Scientist: How does a small protein grip a mostly greasy surface of strand and helix, with exposed backbone and a few charges at its rim? That is the problem this site poses on an SDR family oxidoreductase from Brachybacterium.

The target sequence is MRSGGVLVNVSSGAATTGAPGEYVHYAAAKAGVDALTKGLAIEVAPRGIRVIGVAPGTVDTQVHADAGEPGRPERIARMHPMGRVGRPEEIASVIAFALSADAGYVAGTTIRAAGGV

The starting 63-residue minibinder is MRRVRLGDVEADAFTDLDEARRYVRDFLVERGLPPERAERYSRLQRRVLAALGPEDSHVYVAN

Here is the predicted structure of the unmutated complex.
Amino acid sequence: MRSGGVLVNVSSGAATTGAPGEYVHYAAAKAGVDALTKGLAIEVAPRGIRVIGVAPGTVDTQVHADAGEPGRPERIARMHPMGRVGRPEEIASVIAFALSADAGYVAGTTIRAAGGV
Amino acid sequence: MRRVRLGDVEADAFTDLDEARRYVRDFLVERGLPPERAERYSRLQRRVLAALGPEDSHVYVAN
Repeated sequence: MRSGGVLVNVSSGAATTGAPGEYVHYAAAKAGVDALTKGLAIEVAPRGIRVIGVAPGTVDTQVHADAGEPGRPERIARMHPMGRVGRPEEIASVIAFALSADAGYVAGTTIRAAGGV
Repeated sequence: MRRVRLGDVEADAFTDLDEARRYVRDFLVERGLPPERAERYSRLQRRVLAALGPEDSHVYVAN
């Protein structure tokens, strides 16, 4: 029988903002992921398993300025307290931390990586 | 499933919900969770995520 291990579920900042006026059902689903992360983490912790969520905000993945709204990238950036959207490697770094031994006491929570949103 | 390196950590990464469900179920069973409970958790996770349309599902597992 194997022991230990880490499970990371990708959530979204929408789980806590509610995504009003856009995708409330998406927000509800992601909040469900967060609840599942918590519940499962508690049940499997005695087996040495950590379960953690990572909730990204808006991430610049290859989207260029005019995804149907010429000023959208700049508008979205200004909506973040840090004044910018995240980069994919920044989210990957948070996932890497959650998976690593350095996060050995982090379980049953969801880490928001959303530039202050 | 892809094997990825994230900094110094290697993990199995999933974008297919059915593949992720089966892998997570097996991961939990291998570590002693009763098979019925592992199945229930993995199916619930899949159902919750399936409401999101064709967005990539991101689940990472490190052993």

Colleague: The binder's third strand pairs with target V6, V8 and V10, while its helices cover nonpolar side chains. All structures and binding outcomes here are computed, not measured. Each design is compared with the template, the best so far.

Scientist: Is the binder worse after E30Q/R31V?

Colleague: Yes, it is predicted to bind worse. In the template's first helix, E30 forms a salt bridge with target R2, while R31 lies against target R2, S3 and I49 and hydrogen-bonds to the G4 backbone. The variant has no reliable pose, and neither substitution can be singled out.

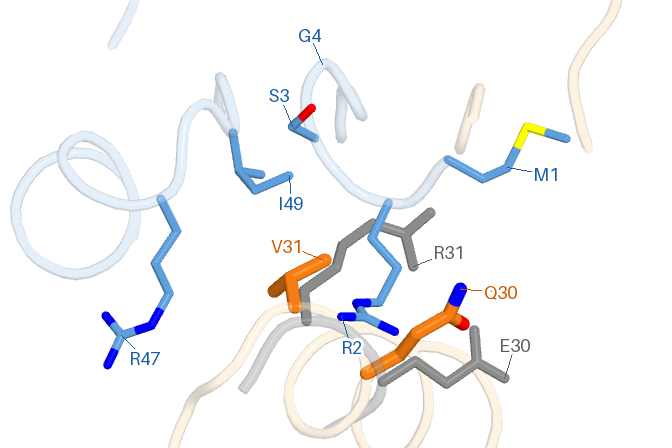
E30Q/R31V near target R2, G4 and I49, with old side chains gray, new ones orange and target residues blue. Throughout, dashed lines are the polar contacts of just the one model drawn; the text follows the consensus of the predictions, so the two can differ.

Scientist: Should R31W/Q45I bind worse than the template?

Colleague: Yes, it should, and again its placement is uncertain. Isoleucine cannot make Q45's hydrogen bond to target N9, and tryptophan lacks arginine's flexible reach. Either could matter.

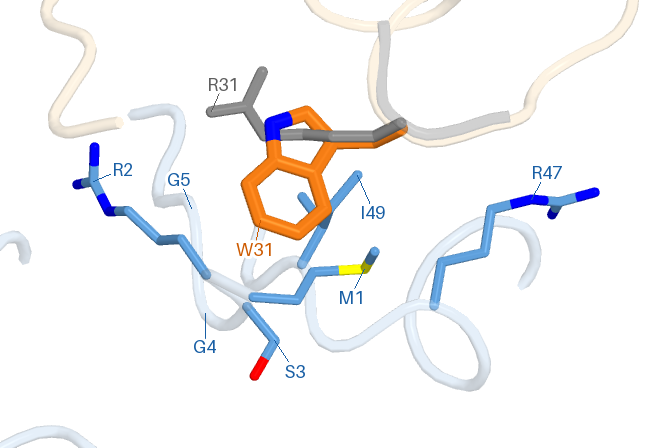
R31W near target R2, G4 and I49.

Scientist: What's the outcome of Y41R/V59I?

Colleague: A predicted improvement, making this the template. Y41, in the second helix, rests on target L36 and L40. Arginine keeps L40 and adds a salt bridge to target E43, while strand position 59 only grazes the target either way. The charge pair is the likelier cause, though the substitutions come together.

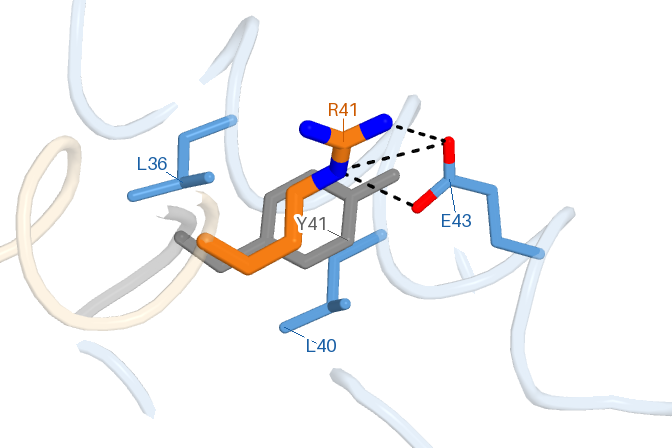
Y41R beside target L36, L40 and E43.

Scientist: Does R31M/L33E help, hurt or do neither?

Colleague: It hurts badly in the prediction, leaving no dependable pose. Methionine lacks R31's hydrogen-bonding tip, and glutamate puts a charge in the loop where L33 skims target V44 and R47. Their effects can't be separated.

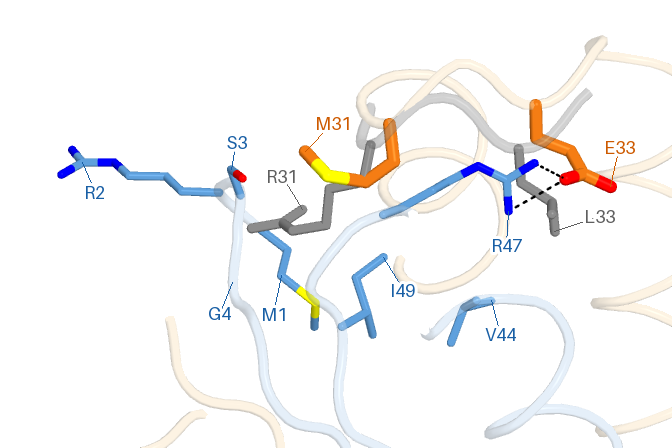
R31M/L33E near target G4, V44 and R47.

Scientist: Is E30Q/V48Y a worse binder?

Colleague: No, it is expected to bind about the same. Glutamine loses the salt bridge to target R2 but keeps the backbone hydrogen bond. In the second helix, V48 touches target G32 and V33, and tyrosine retains only G32. The template stays.

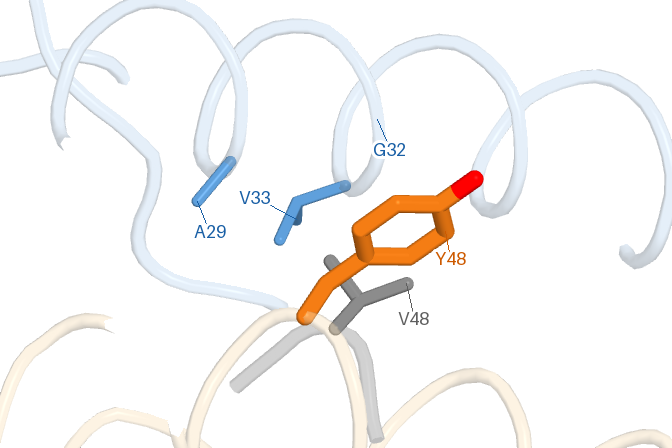
V48Y beside target A29, G32 and V33.

Scientist: Would R41K bind less well?

Colleague: Yes, the model puts it below the template. Lysine still touches target L40 and pairs with E43, so the contacts don't explain the drop. Perhaps arginine's broader tip engages the carboxylate better.

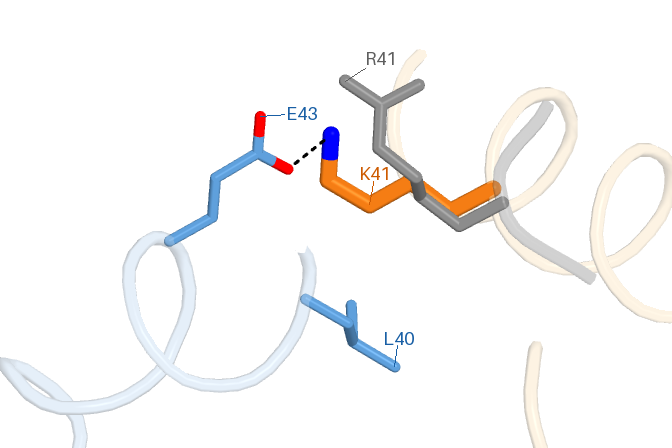
R41K beside target L40 and E43.

Scientist: What does L6I/F27Y do to binding?

Colleague: A reduction is predicted. In the first strand, isoleucine keeps target A96 but trades I95 for A92. In the first helix, tyrosine leaves F27's seat on target G5 and I49, touching L7 and hydrogen-bonding to the V6 backbone instead. Either rearrangement could be responsible.

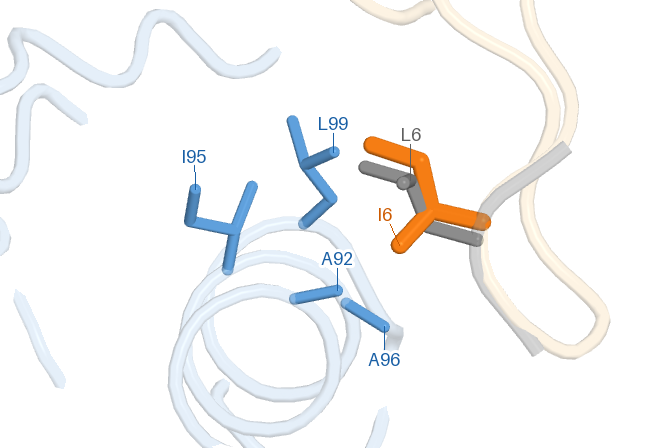
L6I near target A92, I95 and A96.

Scientist: How would you rate L49F?

Colleague: It helps greatly in the model and becomes the template. From the second helix, leucine hardly reaches target V33, whereas phenylalanine lies against both V33 and N9. The ring probably fills spare room between the target's helix and strand. Binder L44 also gains contact with target L36, and binder D56 with target Y26.

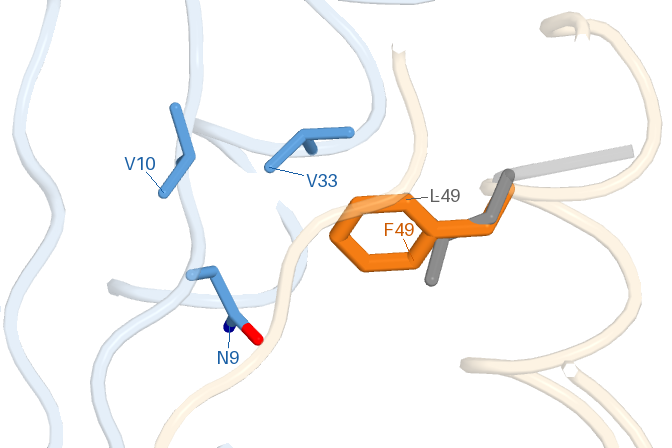
L49F beside target N9 and V33.

Scientist: Is binding worse after L52A?

Colleague: No, it is predicted to be better, and we carry it forward. Leucine, further along that helix, touches target Y26, A29 and K30, and alanine keeps Y26 and K30. Less bulk may let the helices settle together. Elsewhere, binder R31 gains a hydrogen bond to target R47 involving the backbone.

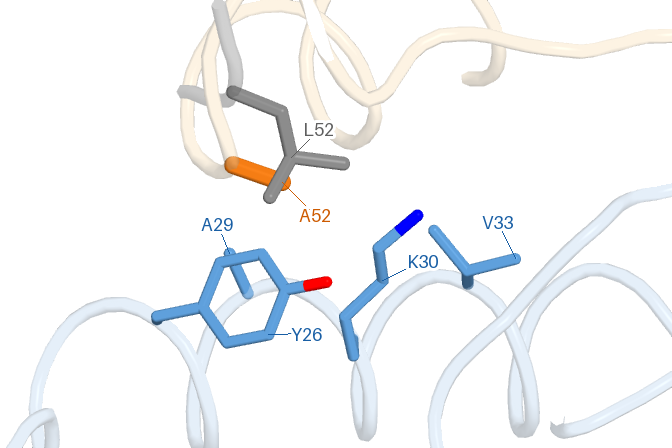
L52A facing target Y26, A29 and K30.

Scientist: Should H58A fall below the template?

Colleague: No, it should be about level, so histidine stays. Both residues touch target V10 and pair with its backbone, a bond that needs no imidazole ring.

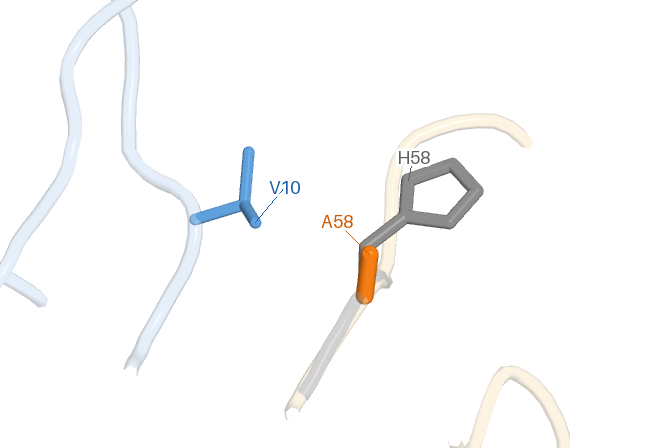
H58A beside target V10.

Scientist: What comes of R37K?

Colleague: No meaningful shift is predicted. R37, in the second helix, bridges to target E43 in the starting design but only brushes it in this template, as does lysine. Arginine stays.

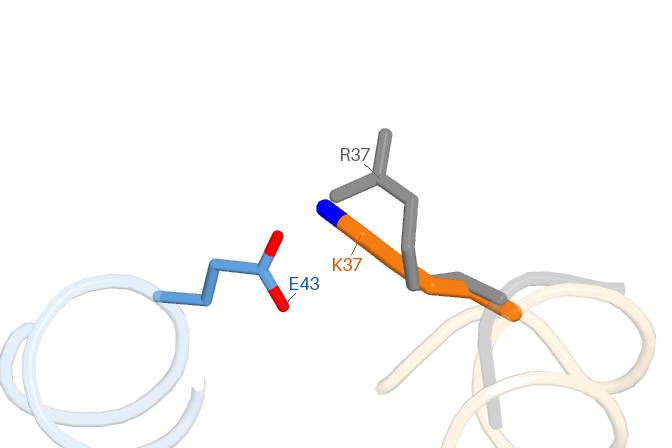
R37K near target E43.

Scientist: Is A52Y helpful, harmful or neutral?

Colleague: Very harmful, by prediction. The binder shifts, and position 52 leaves target Y26 and K30, merely grazing G5. Binder V48 loses target G32 and V33, and binder L6 loses target I95. With alanine ahead of leucine and tyrosine far behind, I infer a tight space.

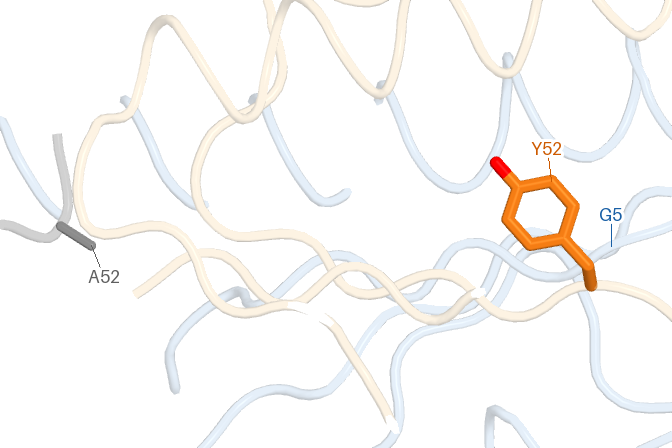
A52Y and target G5, with the old binder laid onto the new pose.

Scientist: Does R31I make a worse binder?

Colleague: Yes, far worse in the model, with no trustworthy pose. This isolates R31. Despite the like charge of nearby target R2, arginine lies along R2 and I49 and hydrogen-bonds to G4 and R47. Its length and polar tip together probably anchor this loop, which fits the valine, tryptophan and methionine designs too.

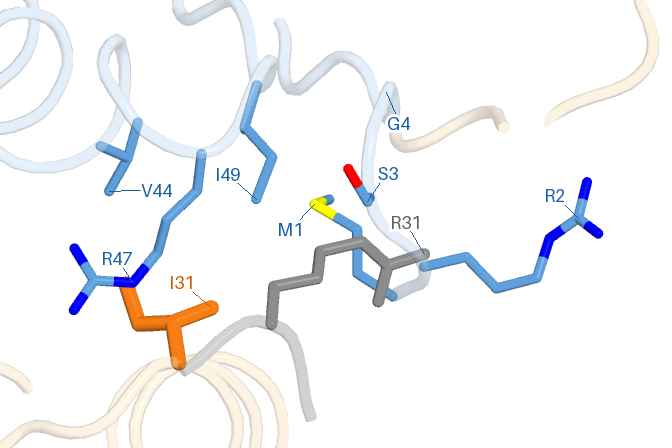
R31I near target R2, G4, R47 and I49.

Scientist: Would V48T bind worse than the template?

Colleague: No, it should be comparable. Threonine has nearly valine's shape and touches the same target G32 and V33, so its hydroxyl seems tolerated. We keep valine.

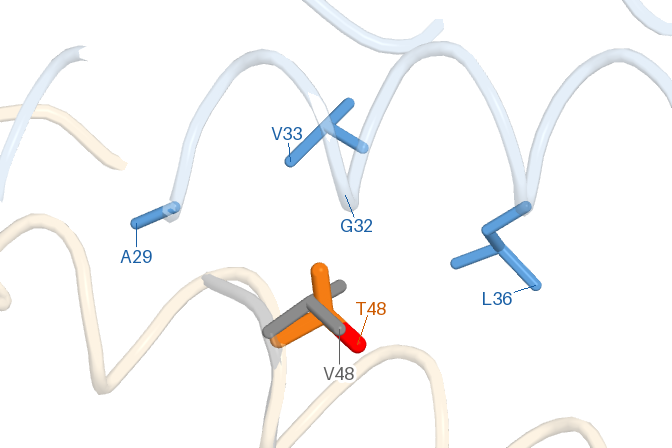
V48T beside target G32 and V33.

Scientist: What's the binding outcome of R37A/R41Q?

Colleague: A computed reduction. Alanine gives up R37's marginal touch on target E43. Glutamine keeps target L40 but replaces the E43 salt bridge with a neutral hydrogen bond. Losing positive charge near that glutamate is a plausible cause, though neither substitution is isolated.

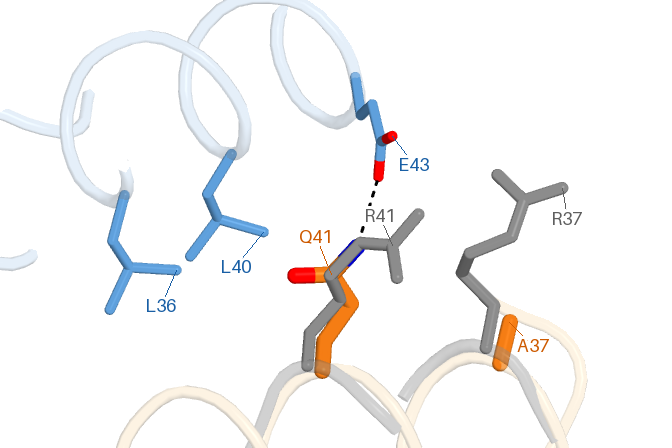
R37A/R41Q near target L40 and E43.

Scientist: Rate Y60F: helps, hurts or neutral?

Colleague: Neutral, as modelled. Either ring on the third strand covers target V10, I95 and L99, and the backbone still pairs with target V8. The hydroxyl looks dispensable, but the template is unchanged.

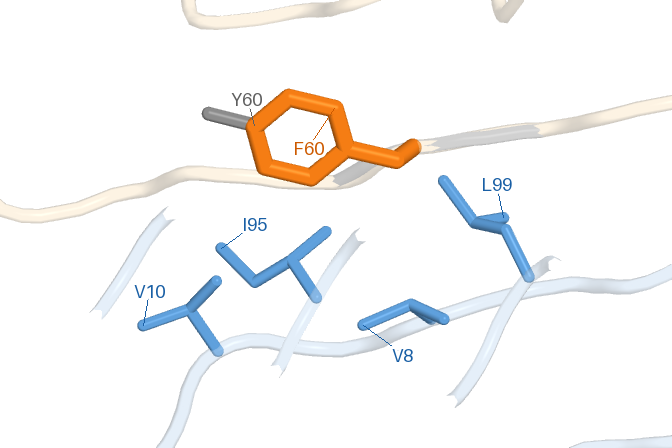
Y60F among target V8, V10, I95 and L99.

Scientist: Is the binder any worse with V61I?

Colleague: No, predicted binding is much the same. Valine, on that same strand, skims target V6, L7 and L99. Isoleucine makes firmer contact with L7 to no evident benefit, so valine remains.

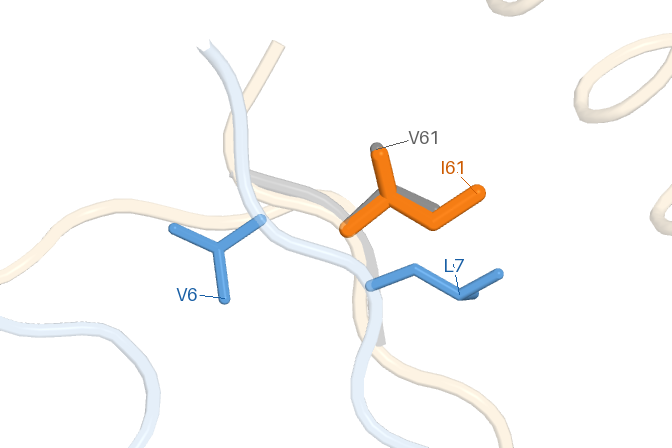
V61I beside target V6 and L7.

Scientist: Should E30Q alone bind worse?

Colleague: No, it should roughly match the template, which stays. The salt bridge and side-chain packing with target R2 go, while the backbone hydrogen bond survives. That charge pair appears to add little, which points toward R31V in the earlier E30Q/R31V design.

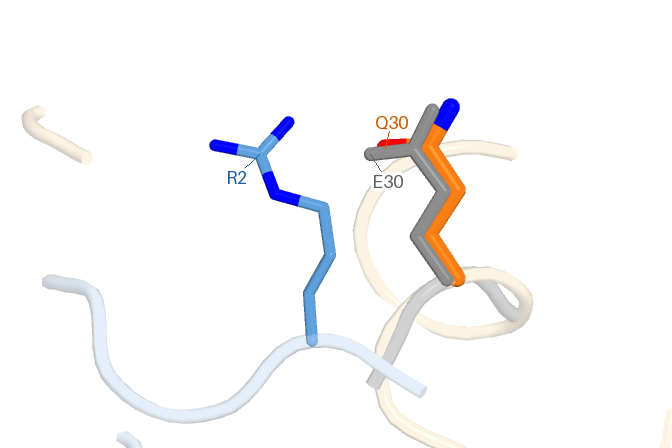
E30Q beside target R2.

Scientist: What is the result of H58F/V61R?

Colleague: A large predicted reduction. Phenylalanine preserves histidine's contacts with target V10, while arginine brings a positive charge close to target R2, at a position bordered by nonpolar residues. I suspect the arginine, but can't clear the phenylalanine.

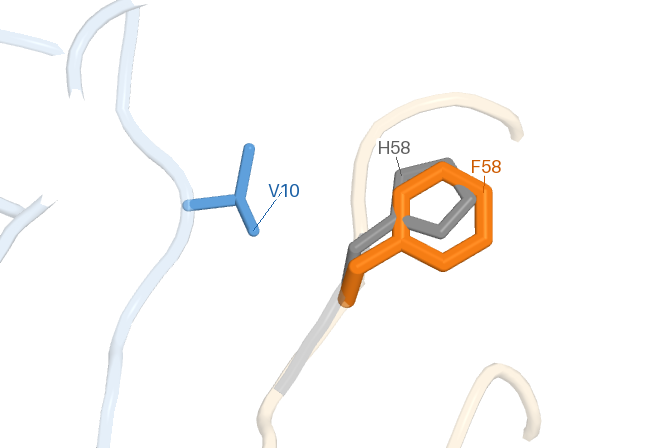
H58F beside target V10.

Scientist: Which design is best overall?

Colleague: The one carrying Y41R/V59I/L49F/L52A, predicted to bind far better than the start, with a confidently modelled interface.

Its sequence is MRRVRLGDVEADAFTDLDEARRYVRDFLVERGLPPERAERRSRLQRRVFAAAGPEDSHIYVAN

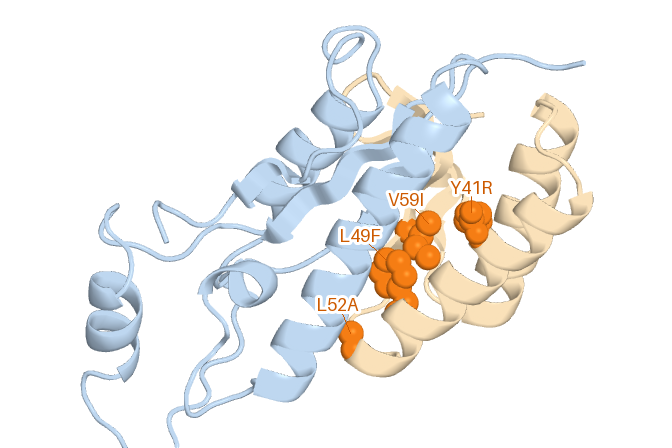
The final complex, target pale blue and binder pale orange, with side chains that differ from the start as orange spheres.

Scientist: So what does this target want from a binder?

Colleague: The predictions favor a strand whose backbone pairs with target V6, V8 and V10 through binder positions 62, 60 and 58, with an aromatic ring at 60 over target I95 and L99. They favor arginine at binder 31 to hold the target's loops at G4 and R47, and arginine at 41 to span target L40 and E43. The second helix does best with phenylalanine at 49 against target N9 and V33, and a small residue at 52 facing target Y26 and K30. Binder L6, F27 and Q45 are worth keeping, though each is changed only in a pair.

Binder positions 30, 37, 48, 58 and 61 tolerate some substitution. The predictions argue against nonpolar replacements at 31, bulk at 52, lysine or glutamine at 41 and, less certainly, a positive charge at 61.